Mutating a nanobody against an archaeal leucine-responsive regulatory protein

The target was a leucine-responsive regulatory protein from Euryarchaeota, a member of a widespread family of transcription regulators.

Target sequence: MDEIDDAILRELQKDGRMSMAELGSMLGIAPSTVFKRIEKLKNAGILERFTIVINQKCFEHTLVAFLNVRVHPDGKPEVEEFMRSLPSILELYEVLEPGDFFVKVRVQNISELKRSVLVPLSGLPGVRDIQTIISVRKVKEQT

Starting nanobody (VHH) sequence: EVQLVESGGGLVQAGGSLRLSCVASGISLEGSVNAWYRQPPGNERDWVATILDEYAAYADSVKGRFTVSRDNAKNTLYLQMNSLEPEDTATYYCWDRESRIWGQGTLVTVSS

Computed backbone of the complex, before any changes:
């Protein structure tokens, strides 16, 4: 990755909608060169995807919770697979300590959290324990 | 001694209904998490439904057709199975989280 690649990435982080022509004009290179550089960055896995950042106020009446899910070793693969299938789970991490999985969930309310996530997980024999942390306010999240 | 005993299985025609019961002794089901699982012939045991208090969750394959409930006075877990399909053929087991005990199973056979 060279100085031109770095500059392309920095400008796209500011505005992901910049055209090849705009990037090329800004950097003093042909739009076709910008395109080829971006394709190389994508193929190398350096540029993973384009996405949007939305104002979470549009989800004003939603609830975010974090779960620490501890599992029995024999049941770990089955619990992981079950959690992969749950639409309310936004992030799922295997962690070393404390516990086996750390999970971010978004639901509309406590009733939905219980019905769609906690009850199903509690019905899995492989689950030892679930600790739940309810978020009251998102102070910072950086993409 | 802690026991879970399933009953109500049998042979039923496709489109029919059955109600399974799971009677607990030696423990109280009230306040615990209870689940139904099923094991189709030659396959692994699959989750069907779970209940805790007034909350119930269902596998996608049975949602809308099966209803789990609990009668705390009778210490009994139920599974109401409607619109049965041949794919519902399995041995059905109840499970209690607090004791971690399974029942012996009751066979349900759905003929086409």
């Amino acid at each position: 990755m060279d100085e031109i690649d770095d500059a392309i990435l920095r400008e796209l982080q500011k505005d992901g909608r910049m055209s090849m022509a705009e990037l090329g004009s800004m950097l003093g290179i042909a739009p076709s060169t910008v395109f080829k550089r971006i394709e190389k960055l994508k193929n190398a896995g350096i540029l993973e995807r384009f996405t949007i950042v939305i104002n979470q106020k549009c989800f004003e009446h939603t609830l975010v919770a974090f779960l620490n899910v501890r599992v029995h070793p024999d049941g770990k693969p089955e619990v992981e697979e079950f959690m992969r299938s749950l639409p309310s789970i936004l992030e799922l991490y295997e962690v070393l300590e404390p516990g086996d999985f750390f999970v971010k969930v978004r639901v509309q309310n406590i009733s939905e959290l219980k019905r769609s996530v906690l009850v199903p997980l509690s019905g899995l024999p492989g689950v030892r324990d679930i600790q739940t942390i309810i978020s009251v306010r998102k102070v910072k999240e950086q993409t | 001694e802690v026991q879970l005993v399933e009953s109500g299985g049998g042979l039923v025609q496709a489109g029919g209904s059955l109600r399974l019961s799971c009677v607990a002794s030696g423990i109280s089901l009230e306040g615990s998490v209870n689940a139904w699982y099923r094991q189709p012939p030659g396959n692994e045991r699959d989750w069907v439904a779970t209940i805790l208090d007034e909350y119930a969750a269902y596998a996608d394959s049975v949602k809308g057709r099966f209803t789990v409930s609990r009668d705390n006075a009778k210490n009994t877990l139920y599974l109401q199975m409607n619109s049965l399909e041949p794919e519902d053929t399995a041995t059905y087991y109840c499970w209690d989280r607090e004791s971690r005990i399974w029942g012996q199973g009751t066979l349900v056979t759905v003929s086409s």

Residues are numbered sequentially along each chain, not by an antibody scheme. The site centered on a helical stretch of the target carrying Lys114, Arg115, Val119, Pro120, Ser122 and Gly123. It continued through the loop holding Leu124, Pro125 and Val127 into a strand at Arg128, with Phe82 contributed by another helix.

Both the CDRs and the framework of the starting nanobody met this surface. From the framework, Tyr37 hydrogen-bonded to the backbone of target Gly123, Trp47 lay against target Phe82 and Pro120, and Trp102 rested on target Pro125. All structures and binding effects described here were computed rather than measured.

1. The first variant carried V33L in CDR1, where the valine sat against target Ser122. It was predicted to bind far worse than the starting sequence, which remained the working design. The nanobody could no longer be placed reliably, so there were no new contacts to interpret. Leucine is longer and branches farther from the backbone, and it may not have fitted so close to the helix.

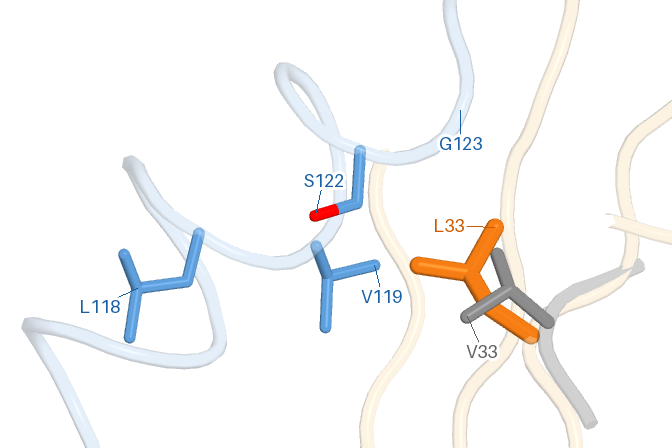
V33L is shown with the old side chain in gray, the new one in orange, and target Leu118, Val119, Ser122 and Gly123 in blue. These views use one predicted model apiece and draw its polar contacts as dashes; a bond that most other predictions lack is treated as absent in the text.

2. R97Y replaced a CDR3 arginine that leaned on target Ser122 and hydrogen-bonded to the backbone of Ser122, Val127 and Arg128. Predicted affinity decreased sharply, and the binding mode became uncertain. A guanidinium group can donate hydrogen bonds to several carbonyls at once, an arrangement that tyrosine's single hydroxyl probably could not reproduce.

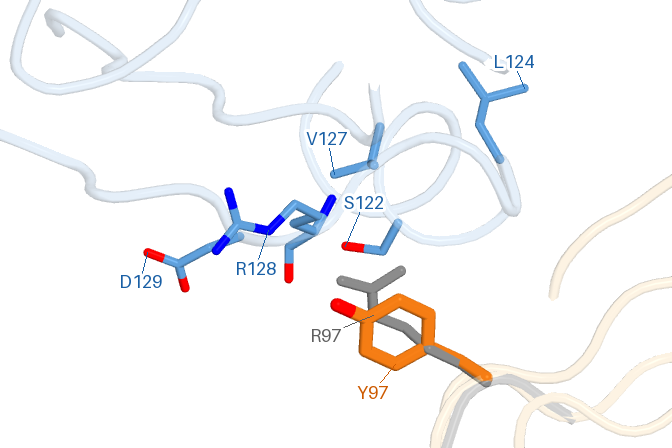
R97Y is overlaid on the earlier pose, near target Ser122, Val127 and Arg128.

3. T50D/Y55Q/R97G changed the same arginine along with two CDR2 residues. Thr50 had touched target Val119 and Gly123, while Tyr55 had lain against target Ser111, Lys114 and Arg115. The combination was computed to be highly unfavorable and gave no dependable complex. Losing the arginine's hydrogen bonds or putting a charge against a nonpolar patch could each have been costly, but the effects could not be separated.

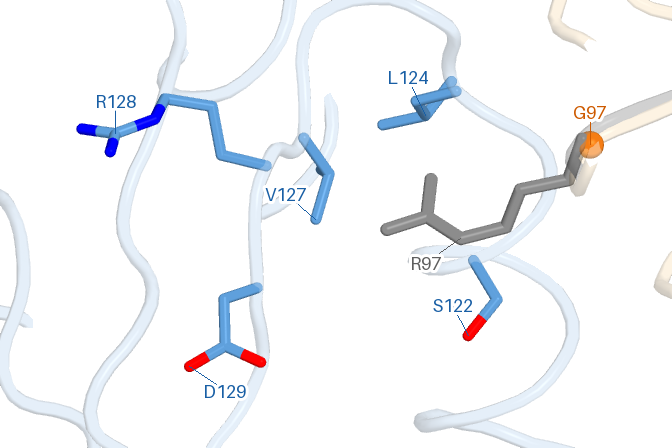
R97G is superimposed on the earlier pose, beside target Ser122, Val127 and Arg128.

4. In CDR3, W95Y exchanged the tryptophan covering target Gly123 and Pro125 for a smaller aromatic residue. This was predicted to weaken binding greatly, and no clear pose emerged. Glycine leaves the target backbone exposed, and the broad indole may have spanned that surface and the nearby proline as a single ring could not.

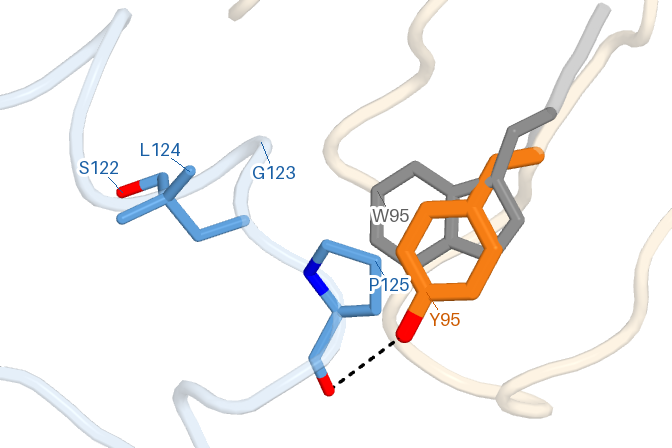
W95Y is shown with target Ser122, Gly123, Leu124 and Pro125.

5. N34T altered a CDR1 residue that had no persistent contact with the target. Predicted affinity was essentially unchanged, and the mutation was not kept. The threonine also stayed out of the interface, and although binder Arg97 picked up packing against target Val127, that brought no evident benefit.

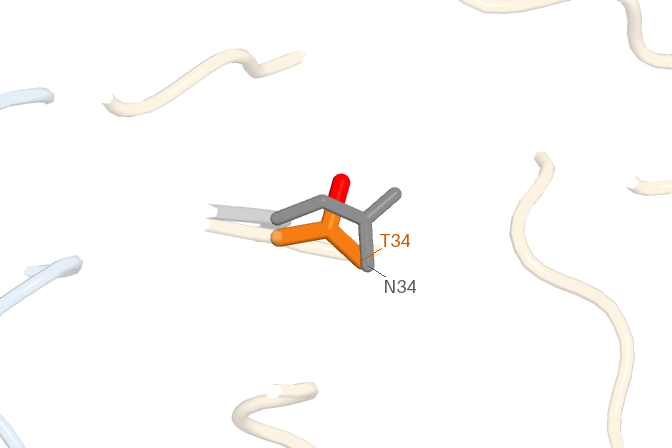
N34T is shown with no target residue close enough to be drawn.

6. Y55D put a short, acidic side chain in place of the tyrosine lying against target Ser111, Lys114 and Arg115. The variant was predicted to bind better and became the working design. Asp55 only grazed target Lys114 and Val119, while binder Ala57 gained contact with Val119. Removing the bulky ring may have let CDR2 settle against the helix. The nearby positive charges may also have helped, although no salt bridge appeared in this structure.

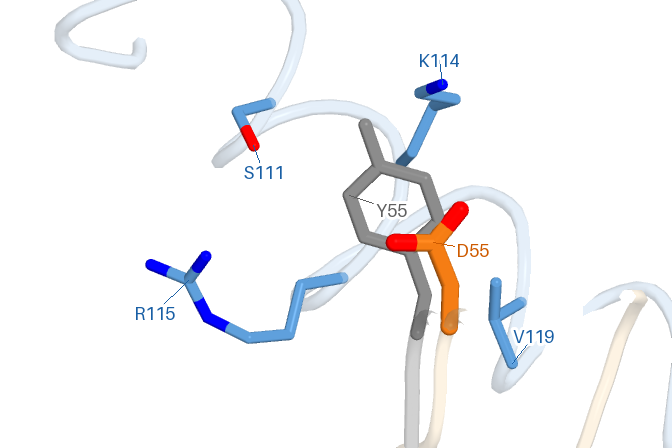
Y55D is shown among target Ser111, Lys114, Arg115 and Val119.

7. S32D/D55Y/A56T restored that tyrosine and changed two small residues. Ser32 had no stable contact, Asp55 lightly touched target Lys114 and Val119, and Ala56 brushed target Arg115 and Val119. Together these mutations were predicted to impair binding severely, leaving the pose unresolved. The tyrosine presumably gave back the previous gain, and either of the other changes could have added to the loss.

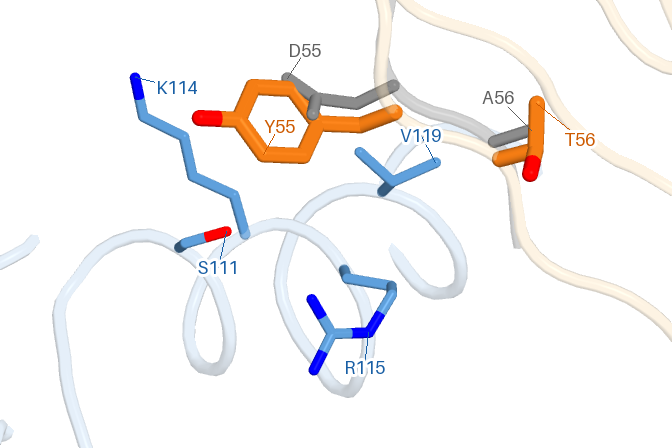
D55Y and A56T are shown beside target Ser111, Lys114, Arg115 and Val119.

8. L52P replaced the CDR2 leucine that rested on target Val119. Predicted affinity fell steeply, with no trustworthy placement of the nanobody. Proline restricts the backbone and lacks an amide hydrogen, so it may have distorted CDR2 as well as altering the contact.

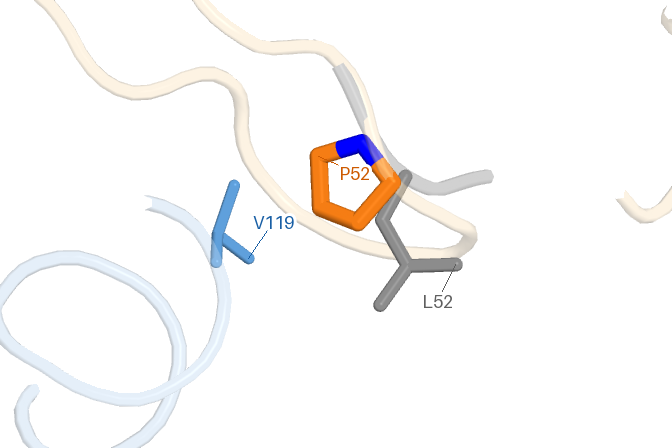
L52P is overlaid on the earlier pose, next to target Val119.

9. V33A/A35E/R100Y involved both CDR1 and CDR3. Val33 contacted target Ser122, Ala35 just reached target Gly123, and Arg100 lay against target His72. This variant was predicted to bind much worse, and its geometry was too uncertain to read. A glutamate may have been hard to accommodate where only a methyl group had faced the helix, though none of the three mutations was tested alone.

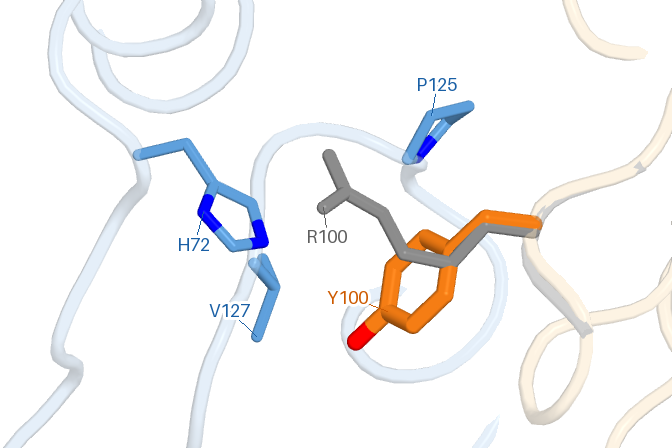
R100Y is superimposed on the earlier pose, with target His72, Pro125 and Val127.

10. L52Q/R100K changed the leucine on target Val119 and the arginine on target His72. The pair was predicted to strengthen binding, and both mutations entered the working design. Gln52 still lay against Val119, whereas Lys100 made no lasting contact. Glutamine can pack through its methylene groups while leaving its amide solvated, which may be why it was accepted. The contacts did not, however, explain the gain.

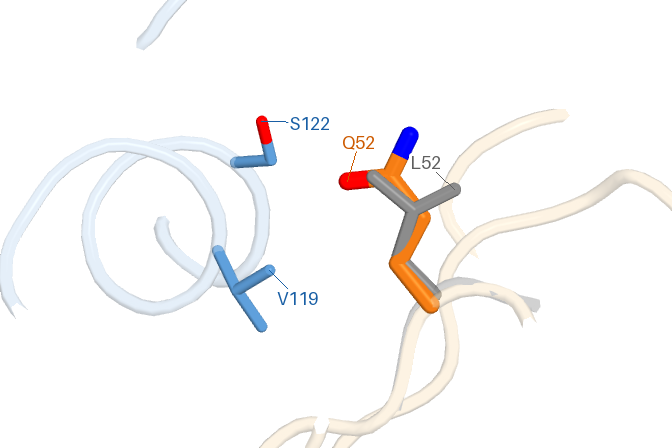
L52Q is shown beside target Val119 and Ser122.

11. V33Q/Q52M/R97T replaced the valine on target Ser122, the new glutamine on target Val119, and the arginine bonded to the target backbone at Ser122, Val127 and Arg128. The set was computed to be strongly unfavorable, and no convincing complex formed. Threonine was probably too short to make the arginine's hydrogen bonds, and a longer residue at position 33 may again have been a poor fit. Little could be concluded about the methionine.

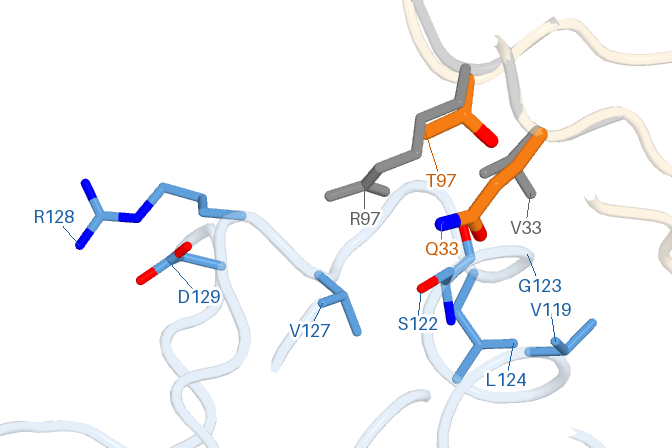
R97T and V33Q are overlaid on the earlier pose, near target Val119, Ser122, Val127 and Arg128.

12. Next came N34L/D55L/A57G. Asn34 remained outside the interface, Asp55 by now lay against target Lys114 and formed salt bridges with Lys114 and Arg115, and Ala57 touched target Val119 and Pro120. Predicted affinity increased, making this the working design. Leu55 packed against both basic residues, Gly57 only skimmed target Arg115, Val119 and Pro120, and Leu34 made no regular contact. Binder Trp95 also reached target Leu124. Lysine and arginine have long aliphatic stems, so nonpolar packing may have compensated for the lost salt bridges, but the gain could not be assigned to one mutation.

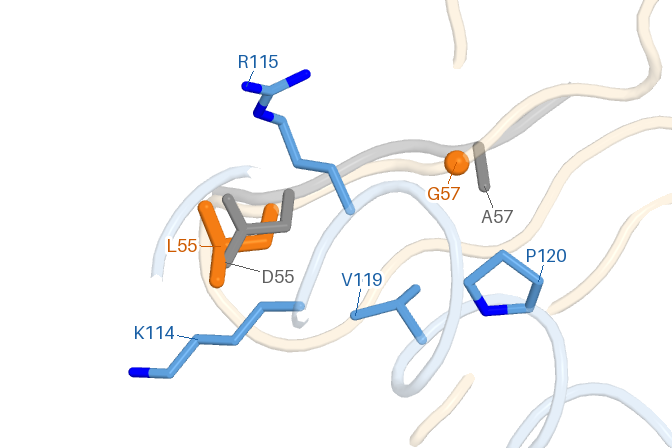
D55L and A57G are shown with target Lys114, Arg115, Val119 and Pro120.

13. S99A/K100R changed two adjacent CDR3 residues, neither of which consistently touched the target. The variant was predicted to bind far worse than the working design. Ala99 stayed clear of the target, while Arg100 hydrogen-bonded to target His72 and the backbone of Pro125. These added bonds did not account for the loss, which might instead have involved the conformation of CDR3.

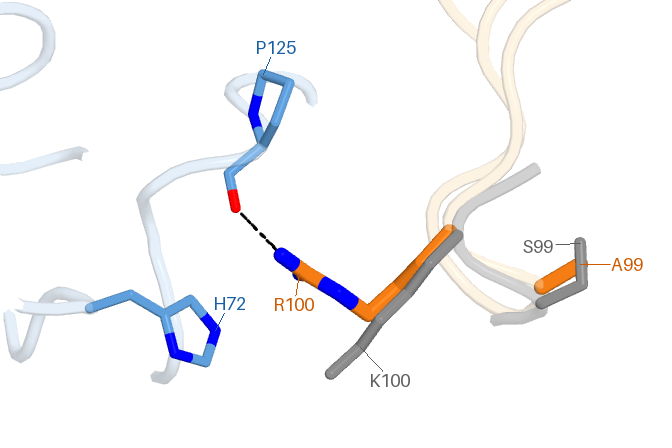
K100R and S99A are shown near target His72 and Pro125.

14. L55D/K100R returned two positions to earlier identities, replacing the leucine on target Lys114 and Arg115 and the lysine that had no steady partner. A large decrease in predicted affinity followed. Asp55 still touched both basic residues, though without salt bridges, and Arg100 again bonded to target His72 and the Pro125 backbone. A partly buried carboxylate lacking a good ion pair could have been costly, but the arginine may have contributed too.

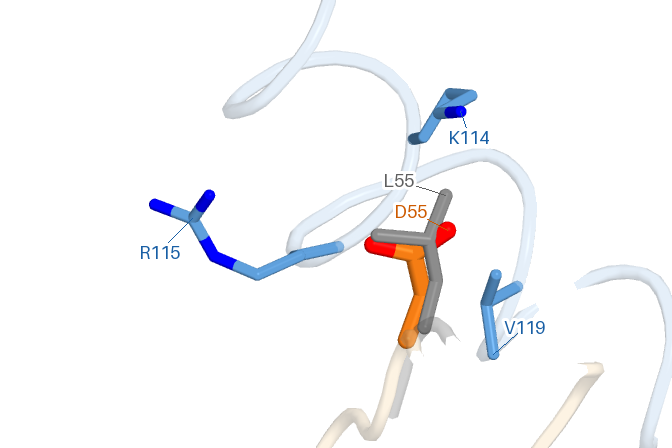
L55D is shown against target Lys114, Arg115 and Val119.

15. S32N/L55D paired the same replacement of the leucine on target Lys114 and Arg115 with a change at the noncontacting Ser32. This was predicted to weaken binding, though less drastically. Asn32 found no stable partner, Asp55 touched both basic residues and formed a salt bridge to Arg115, and binder Trp95 lost its contact with target Leu124. Taken with the previous variant, this suggested that leucine suited this background better than aspartate, even when an ion pair formed.

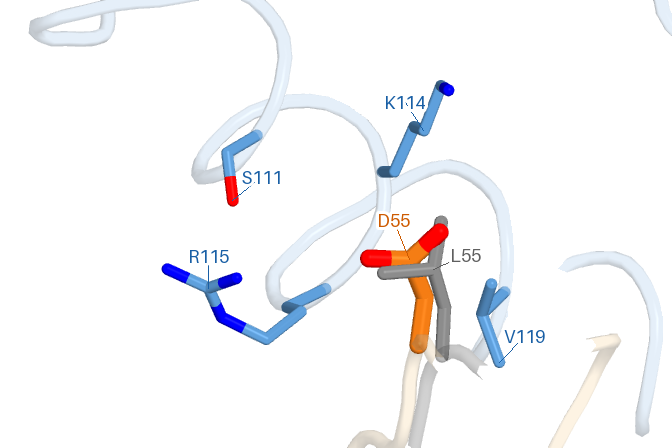
L55D is shown with target Ser111, Lys114, Arg115 and Val119.

16. L55F/R97Y substituted aromatic residues for the leucine on target Lys114 and Arg115 and for the arginine bonded to the target backbone. The mutations were predicted to impair binding greatly, and the nanobody had no well-defined position. R97Y alone had done much the same to the starting design, so it may have been sufficient here, leaving the effect of phenylalanine unknown.

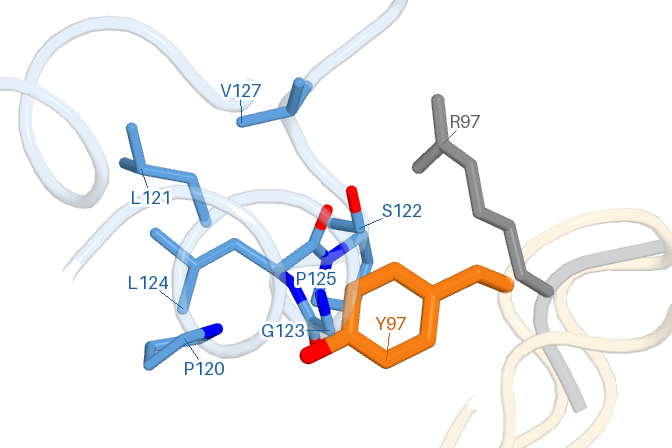
R97Y is superimposed on the earlier pose, beside target Pro120 through Pro125 and Val127.

17. K100R alone restored arginine where the lysine made no persistent contact. Predicted binding stayed about the same, and the working design kept its lysine. Arg100 hydrogen-bonded to the backbone of target Pro125 without apparent advantage. The large losses in variants 13 and 14 therefore probably came from S99A and L55D, respectively, or from their combination with the arginine. The result also hinted that L52Q mattered more in variant 10, although the background differed.

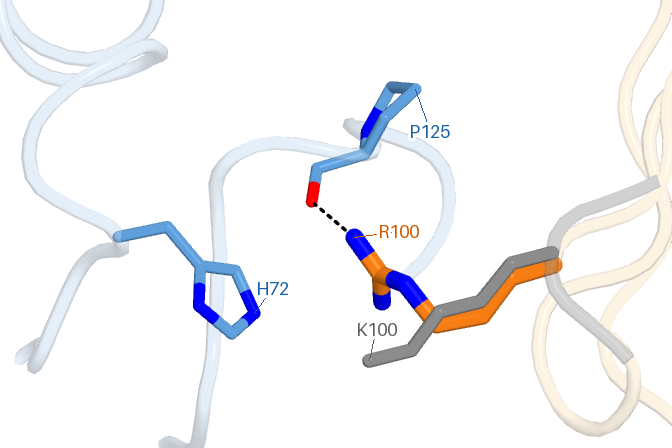
K100R is shown beside target His72 and Pro125.

The best design overall was variant 12, which differed from the start by N34L/L52Q/Y55L/A57G/R100K. It was predicted to bind far better than the starting nanobody, with moderate confidence in the modelled interface.

Final sequence: EVQLVESGGGLVQAGGSLRLSCVASGISLEGSVLAWYRQPPGNERDWVATIQDELAGYADSVKGRFTVSRDNAKNTLYLQMNSLEPEDTATYYCWDRESKIWGQGTLVTVSS

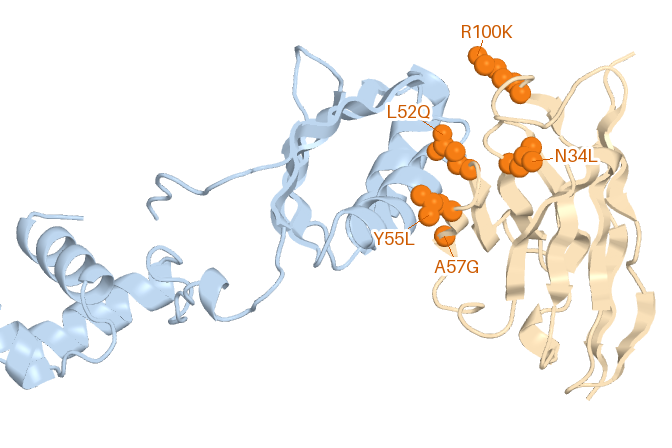
The final complex is shown with the target in pale blue, the binder in pale orange, and side chains that differ from the start as orange spheres.

The predictions favored a binder that covered the target from Val119 to Pro125 with large aromatic residues and hydrogen-bonded to its exposed backbone. Binder Trp95 lay over target Gly123, Leu124 and Pro125, and tyrosine was a poor substitute. Binder Arg97 reached the backbone of target Ser122, Val127 and Arg128, and every variant without it was predicted to bind far worse. At binder position 33, compact valine was preferred to leucine against target Ser122. The binder's Tyr37, Trp47, Thr50 and Trp102 completed this core, although Thr50 was changed only in combination and the others not at all.

The predicted gains all included changes in CDR2. Glutamine at binder position 52 was compatible with target Val119. At position 55, facing target Lys114 and Arg115, aspartate was favored over tyrosine, and leucine appeared better still in the presence of binder Leu34 and Gly57. Position 100 accepted either lysine or arginine in the final background. The predictions argued against proline at 52 and, less directly, against acidic residues at 35 or 50 and the loss of binder Ser99. An extra hydrogen bond or salt bridge at the edge of this site was not in itself a sign of stronger predicted binding.